Biochemist: Which surface does this nanobody cover on its target, a DUF2190 family protein from Chromobacterium?

The target is: MRNKIYNGDTLTLPAPYDVLSGDPVLIGNLFLVASVGAKKGEPFSGEAEGAFNLPKDPALVVAVGDLIYLDPATRVCVAKAAGKHLIGAAIAPTGNGAGTVAVRLNATTTMVAA

The starting nanobody is: AVQLQASGGGFVQPGGSLRLSCAASGFTFREYIMGWFRQAPGKEREFVSYIYRIPDPTYYEDSVKGRFTISRDNSKNTVYLQMNSLRAEDTATYYCAAIDVGGYYIPAKVYWGQGTQVTVSS

Co-folded model of the target and the binder:
């Protein structure tokens, strides 16, 4: 395949801001989980697929299979609301007061809620 | 080893203020979600506040919203809870928490500090 660059499950891109390992990273409609830390402008490696524990709004209550959005300003998982980015679905229930949610990434571009 | 040392509790009259501190060591502080929980006698431990990693968004349980302010100082590895306009129902043991979101093959985990007592009574 002459036009294949690589598999696309892990991407190397310039960091849009300072990132730490495990951070949710949003670049336009690309959502990644950083596998290593990097300073803004330096290359980082991010995972575009897989299941991750991500920070969530403690008020968010989810069941397995619920759609999970990311707030681009806080970089925290939230429910659907205007301007939030769909990133995947919950793979475990989590309730009010919990600080994380387990998310399987949809491994596609994000979709911004209306 | 993860260590969380909460302090600043005490006895205060209704309407008063206290500032809790939680000094952390044994982990990369900037990488953790920090929080406060409380437990009154005979009740379950309840969420009070979180402060997240950059950009450090904050969240509060409804009954403390507008009265309590969580903050963190990453240079001192310390999280704070400023508690204003205290009420009798705020009486509880307050616990500092650090949430490791986990990593490759490592599930998320919560680390707890020792409690500090807050008593609000006239």
């Amino acid at each position: 395949m002459r036009n294949k660059i690589y598999n696309g499950d892990t991407l190397t891109l310039p960091a849009p801001y300072d990132v730490l390992s495990g951070d949710p990273v949003l670049i336009g409609n690309l959502f990644l989980v950083a596998s290593v830390g990097a300073k803004k402008g330096e290359p980082f490696s991010g995972e575009a697929e897989g299941a991750f524990n991500l920070p969530k709004d403690p008020a968010l209550v989810v069941a397995v299979g619920d759609l999970i959005y990311l707030d681009p300003a806080t970089r925290v998982c939230v429910a659907k609301a205007a301007g939030k980015h769909l990133i995947g679905a919950a793979i475990a229930p989590t309730g009010n007061g919990a600080g994380t949610v387990a998310v399987r990434l949809n491994a596609t571009t994000t979709m911004v809620a209306a | 080893a993860v260590q969380l040392q909460a302090s600043g509790g005490g006895f205060v009259q209704p309407g008063g203020s206290l500032r809790l501190s939680c000094a952390a060591s044994g982990f990369t502080f900037r990488e953790y979600i920090m929080g406060w929980f409380r437990q009154a006698p005979g009740k379950e431990r309840e969420f009070v506040s979180y402060i997240y990693r950059i950009p450090d968004p904050t969240y509060y349980e409804d009954s403390v919203k507008g009265r309590f302010t969580i903050s963190r100082d990453n240079s001192k590895n310390t999280v704070y809870l400023q508690m204003n306009s205290l009420r009798a129902e705020d009486t509880a043991t307050y616990y500092c928490a650090a949430i490791d979101v986990g990593g490759y093959y490592i599930p998320a985990k919560v680390y707890w500090g020792q409690g500090t007592q807050v008593t609000v009574s006239s």

Structural biologist: It covers a patch of strands and loops. Its CDR2 lies across target P55, P58 and V76 and reaches the acidic D23 and D57, while CDR3 meets target N53. Numbering is sequential along each chain, not an antibody scheme. All structures and outcomes here are computed, with no measurement behind them.

Biochemist: What do Y to I at position 52 and P to S at position 57 do to the binder?

Structural biologist: Together they give a predicted loss. Binder Y52 rests against target P55, K56 and V76 and hydrogen-bonds to the K56 backbone, while binder P57 touches target T74. The mutant has no reliable placement, and neither edit can be singled out.

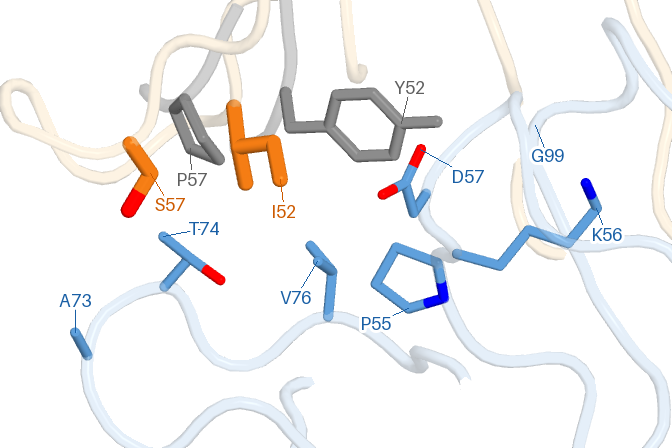
Y to I at position 52 and P to S at position 57, old side chains gray and new orange, with target P55, K56 and T74 in blue. The close-ups each come from a single predicted structure, whose polar contacts are dashed; a bond that most other predictions lack is treated as absent in the text.

Biochemist: And P to E at position 57 alone?

Structural biologist: It scores below the incumbent, still the starting design. Its position on the target is uncertain, but proline's compact, rigid ring may suit target T74 better than a flexible acid.

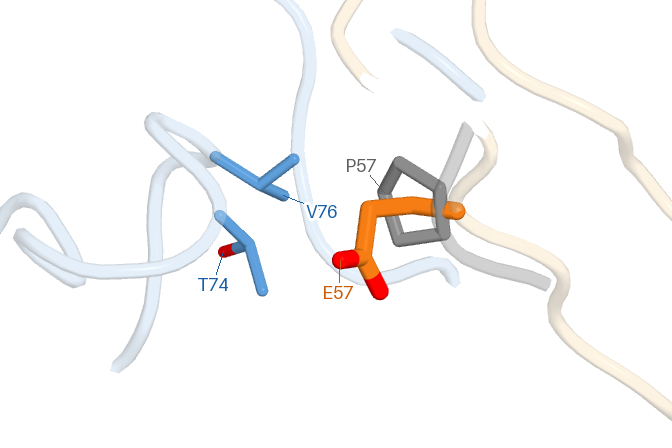
P to E at position 57, with target T74 and V76.

Biochemist: What about P to Q at position 55 with P to E at position 107?

Structural biologist: That mutant comes out ahead in the prediction and becomes the incumbent. Binder P55 lies against target T74 and R75, whereas glutamine only grazes R75; position 107 skims target N53 either way. Binder Y52 gains a hydrogen bond to the target G99 backbone. Binder Y105 takes over V101's backbone bond to target N53, and V101 loosens from target T100. The benefit may be indirect and belongs to the pair.

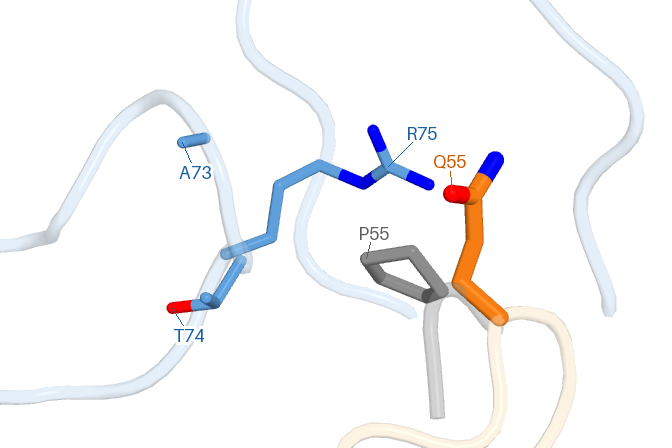
P to Q at position 55, with target T74 and R75.

Biochemist: How does V to Y at position 101 fare?

Structural biologist: It is predicted to be neutral, so valine stays. Valine hardly reaches target N53 and T100, while tyrosine presses against both and target P55. More contact need not mean a better design.

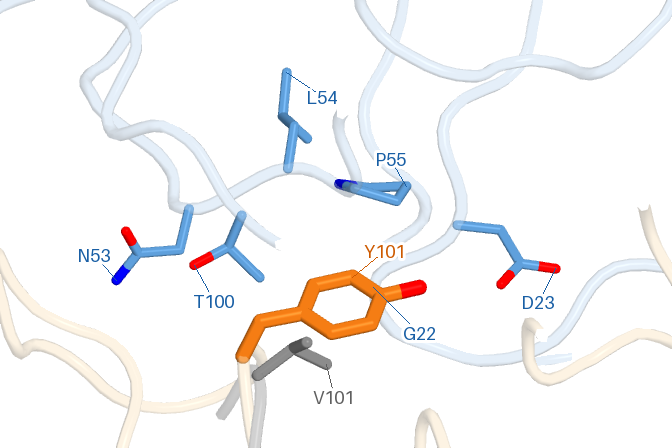
V to Y at position 101, with target N53, P55 and T100.

Biochemist: R to V at position 53?

Structural biologist: A large predicted loss. Arginine leans on target L20, hydrogen-bonds to the S21 backbone and forms a salt bridge with D23. Valine's side chain can make neither polar interaction, which may be why no dependable pose emerges.

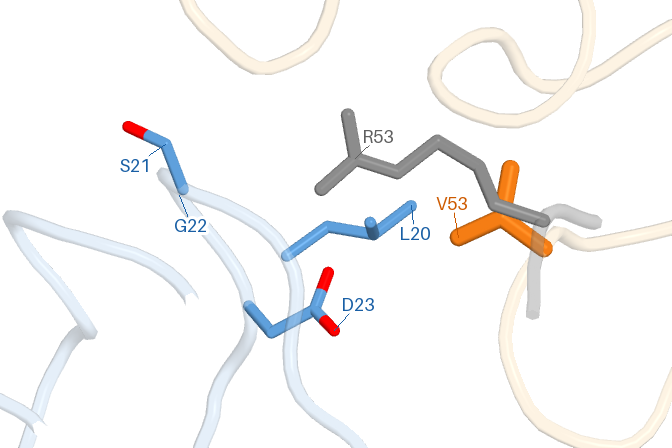
R to V at position 53, with target L20, S21 and D23.

Biochemist: What of R to Y at position 53 plus Y to T at position 59?

Structural biologist: The pair scores far below the incumbent and cannot be placed confidently. It removes both the charge facing target D23 and a ring lying on target D57, P58 and V76, so either edit could be responsible.

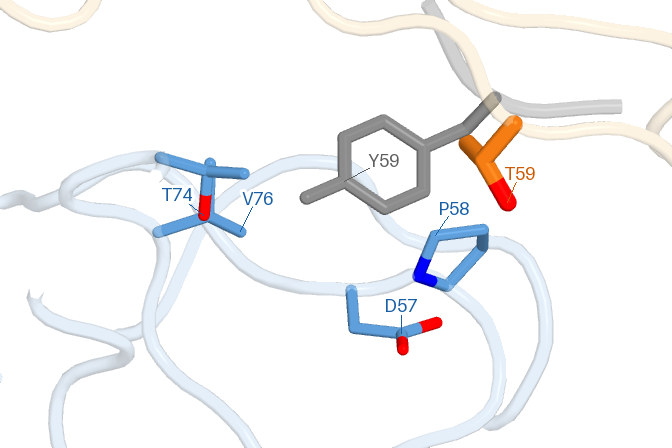
Y to T at position 59, with target D57, P58 and V76.

Biochemist: And Y to R at position 59?

Structural biologist: This is computed to be favorable and is carried forward. Arginine keeps the contact with target P58 and adds a salt bridge to D57 and a hydrogen bond to T74. Pairing with the acid apparently outweighs the loss of binder Y52's bond to the target G99 backbone.

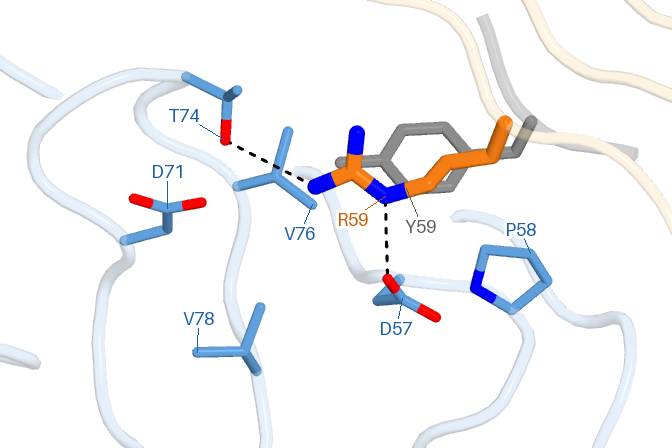
Y to R at position 59, with target D57, P58 and T74.

Biochemist: How about I to K at position 54 with Y to T at position 105?

Structural biologist: They are predicted to be strongly deleterious. Isoleucine sits against target D18, V19 and L20, whereas lysine merely brushes D18, and binder R30 loses its packing with target L20. Threonine keeps the backbone bond to target N53. The visible changes point toward lysine, but the edits are not separated.

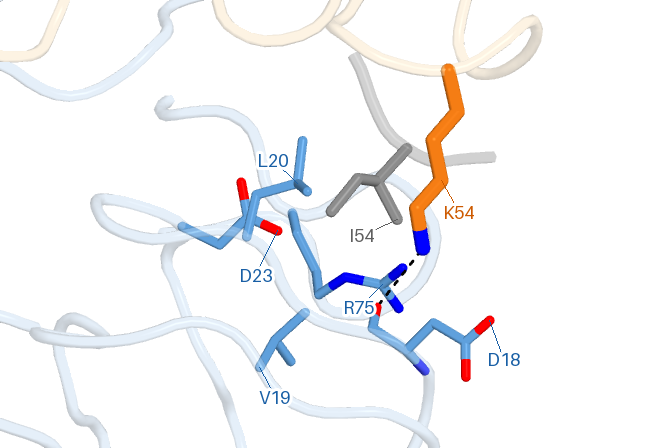
I to K at position 54, with target D18, V19 and L20.

Biochemist: R to T at position 59, together with Y to W at position 105?

Structural biologist: That mutant falls far behind in the prediction, with no trustworthy pose. Threonine cannot form the salt bridge to target D57, and bulky tryptophan might disturb the backbone bond to target N53. Their shares are unknown.

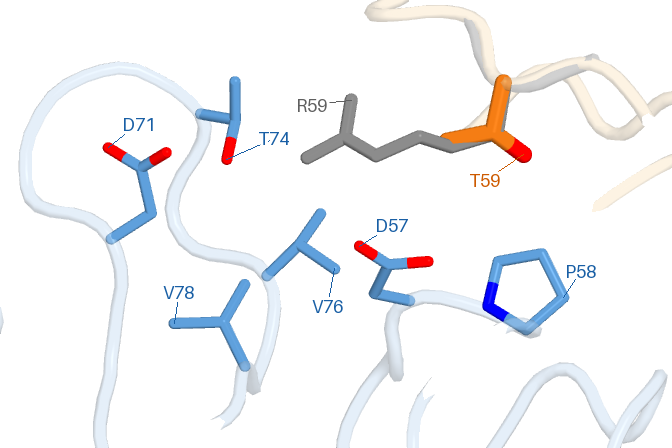
R to T at position 59, with target D57, P58 and T74.

Biochemist: What does R to Y at position 53 do by itself?

Structural biologist: It is computed to be highly unfavorable, and its placement is unresolved. A large ring does not substitute for arginine any more than valine does, suggesting that target D23 calls for a positive partner here.

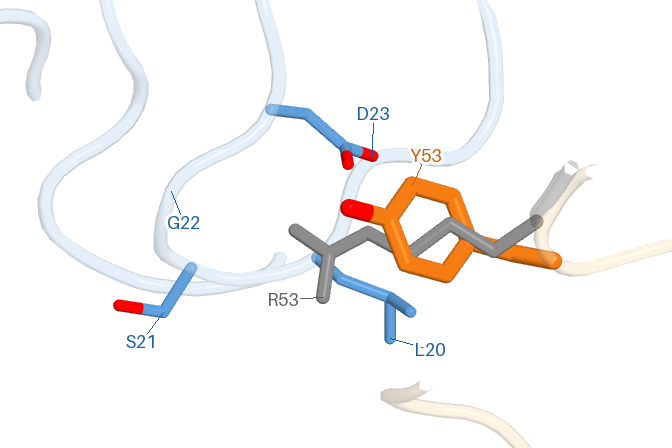
R to Y at position 53, laid onto the earlier design's pose, with target L20 and D23.

Biochemist: R to H at position 59?

Structural biologist: The predicted loss is large, and the model settles on no clear arrangement. Histidine is shorter and mostly uncharged, so it probably cannot reproduce arginine's links to target D57 and T74.

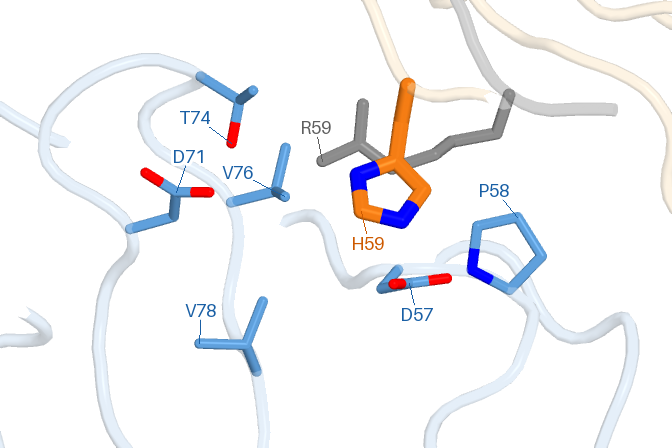
R to H at position 59, with target D57 and T74.

Biochemist: And Y to M at position 52?

Structural biologist: It scores far below the incumbent, without a credible pose. Tyrosine covers target P55 and V76 while bonding to the K56 backbone. Methionine, like isoleucine earlier, lacks both ring and hydroxyl, so hydrophobicity alone seems insufficient.

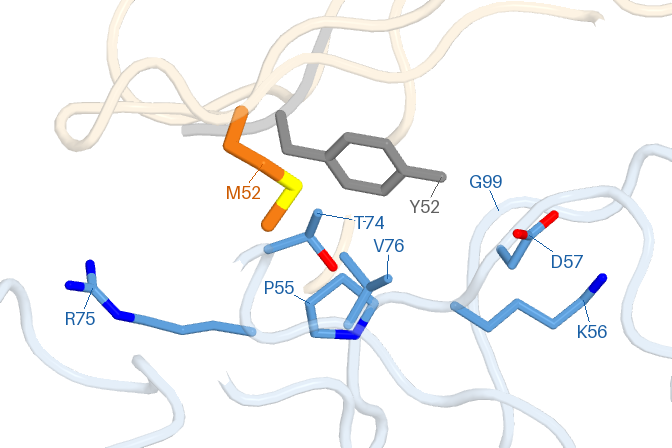
Y to M at position 52, with target P55, K56 and V76.

Biochemist: What happens with I to S at position 54?

Structural biologist: A large predicted gain makes this the incumbent. Serine trades isoleucine's packing on target D18, V19 and L20 for a hydrogen bond to D23, and binder I99 now meets target G99. A small hydroxyl plausibly suits the neighboring carboxylate better than a branched hydrocarbon.

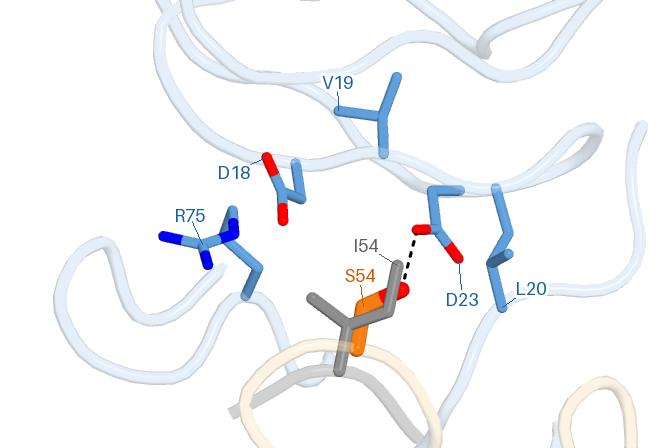
I to S at position 54, with target D18, L20 and D23.

Biochemist: R to I at position 30?

Structural biologist: The prediction is essentially unchanged, and arginine stays. It rests on target L20, which isoleucine scarcely reaches, so that contact appears to matter little.

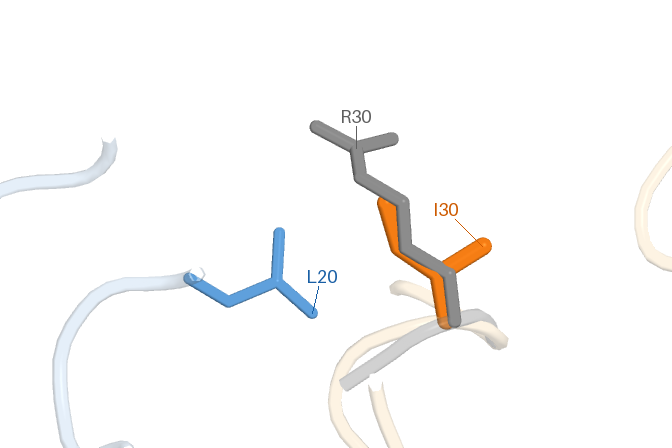
R to I at position 30, with target L20.

Biochemist: How about I to L at position 106?

Structural biologist: It scores level with the incumbent and is not kept. Leucine retains the contact with target I91 and adds A92; these similar hydrophobic side chains seem interchangeable here.

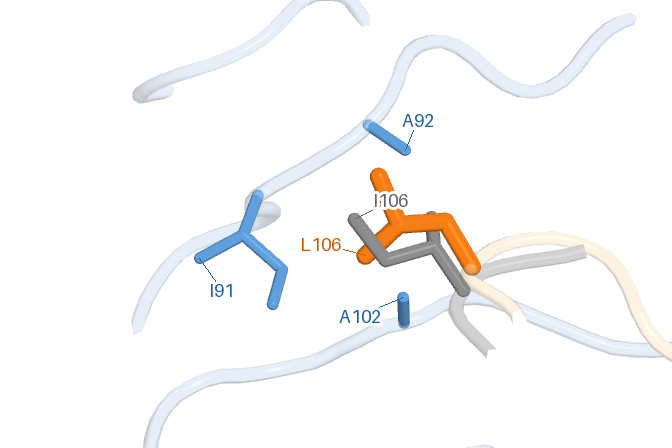
I to L at position 106, with target I91 and A92.

Biochemist: And V to Q at position 101?

Structural biologist: It is predicted to be severely deleterious, leaving the pose in doubt. Valine only skims target N53 and T100, and tyrosine is tolerated, so the contacts do not explain this.

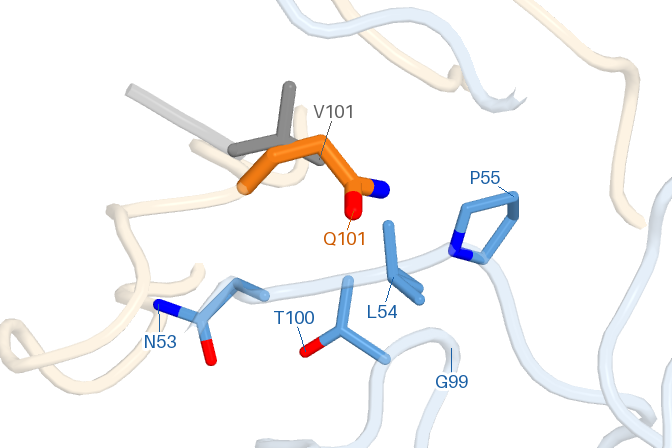
V to Q at position 101, laid onto the earlier design's pose, with target N53 and T100.

Biochemist: S to G at position 54?

Structural biologist: It comes out behind in the prediction. Glycine loses the hydrogen bond to target D23 and just brushes L20. Serine's hydroxyl probably contributes beyond small size, though glycine's flexibility could also cost something.

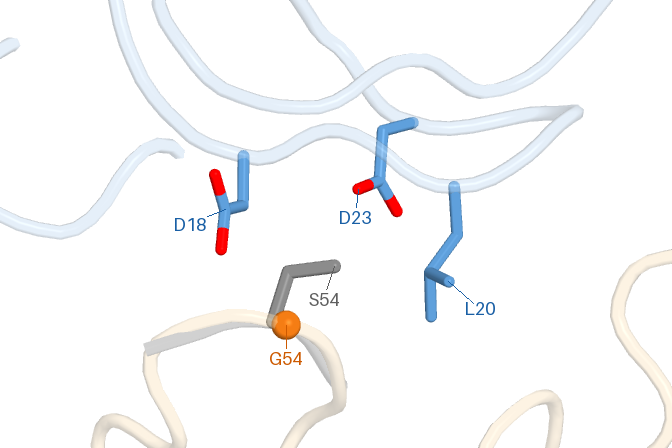
S to G at position 54, with target L20 and D23.

Biochemist: Which design is best overall?

Structural biologist: The incumbent, which scores far above the start and has a confidently predicted interface. It carries I to S at position 54, P to Q at position 55, Y to R at position 59 and P to E at position 107.

Its sequence is: AVQLQASGGGFVQPGGSLRLSCAASGFTFREYIMGWFRQAPGKEREFVSYIYRSQDPTRYEDSVKGRFTISRDNSKNTVYLQMNSLRAEDTATYYCAAIDVGGYYIEAKVYWGQGTQVTVSS

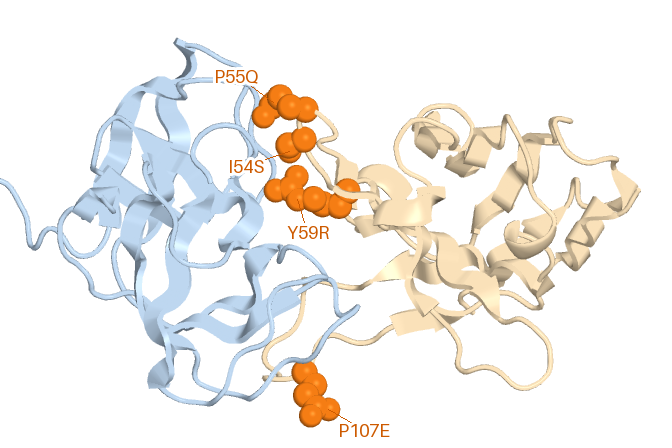
The final complex, target pale blue and binder pale orange, with side chains that differ from the start as orange spheres.

Biochemist: So what does this target want from a binder?

Structural biologist: The predictions favor a CDR2 that pairs with the target's acids. That means arginine at binder position 53 and a small hydrogen-bond donor at 54, both facing target D23, and arginine at 59, which bridges target D57 and D71 in the final model. They also favor tyrosine at 52, over target P55 and V76. Binder F47 and Y50 cover target P58 in both the starting and final models, though no edit tests them. Binder Q55 ends up bonded to target R75 and the D18 backbone, but its effect is never isolated.

Binder positions 30 and 106 tolerate the hydrophobic edits tried, and extra packing at 101 or 106 brings no predicted benefit. The predictions argue against removing the charge at 53 or 59, replacing the ring at 52 with a nonaromatic chain, or placing glycine at 54, glutamate at 57 or glutamine at 101.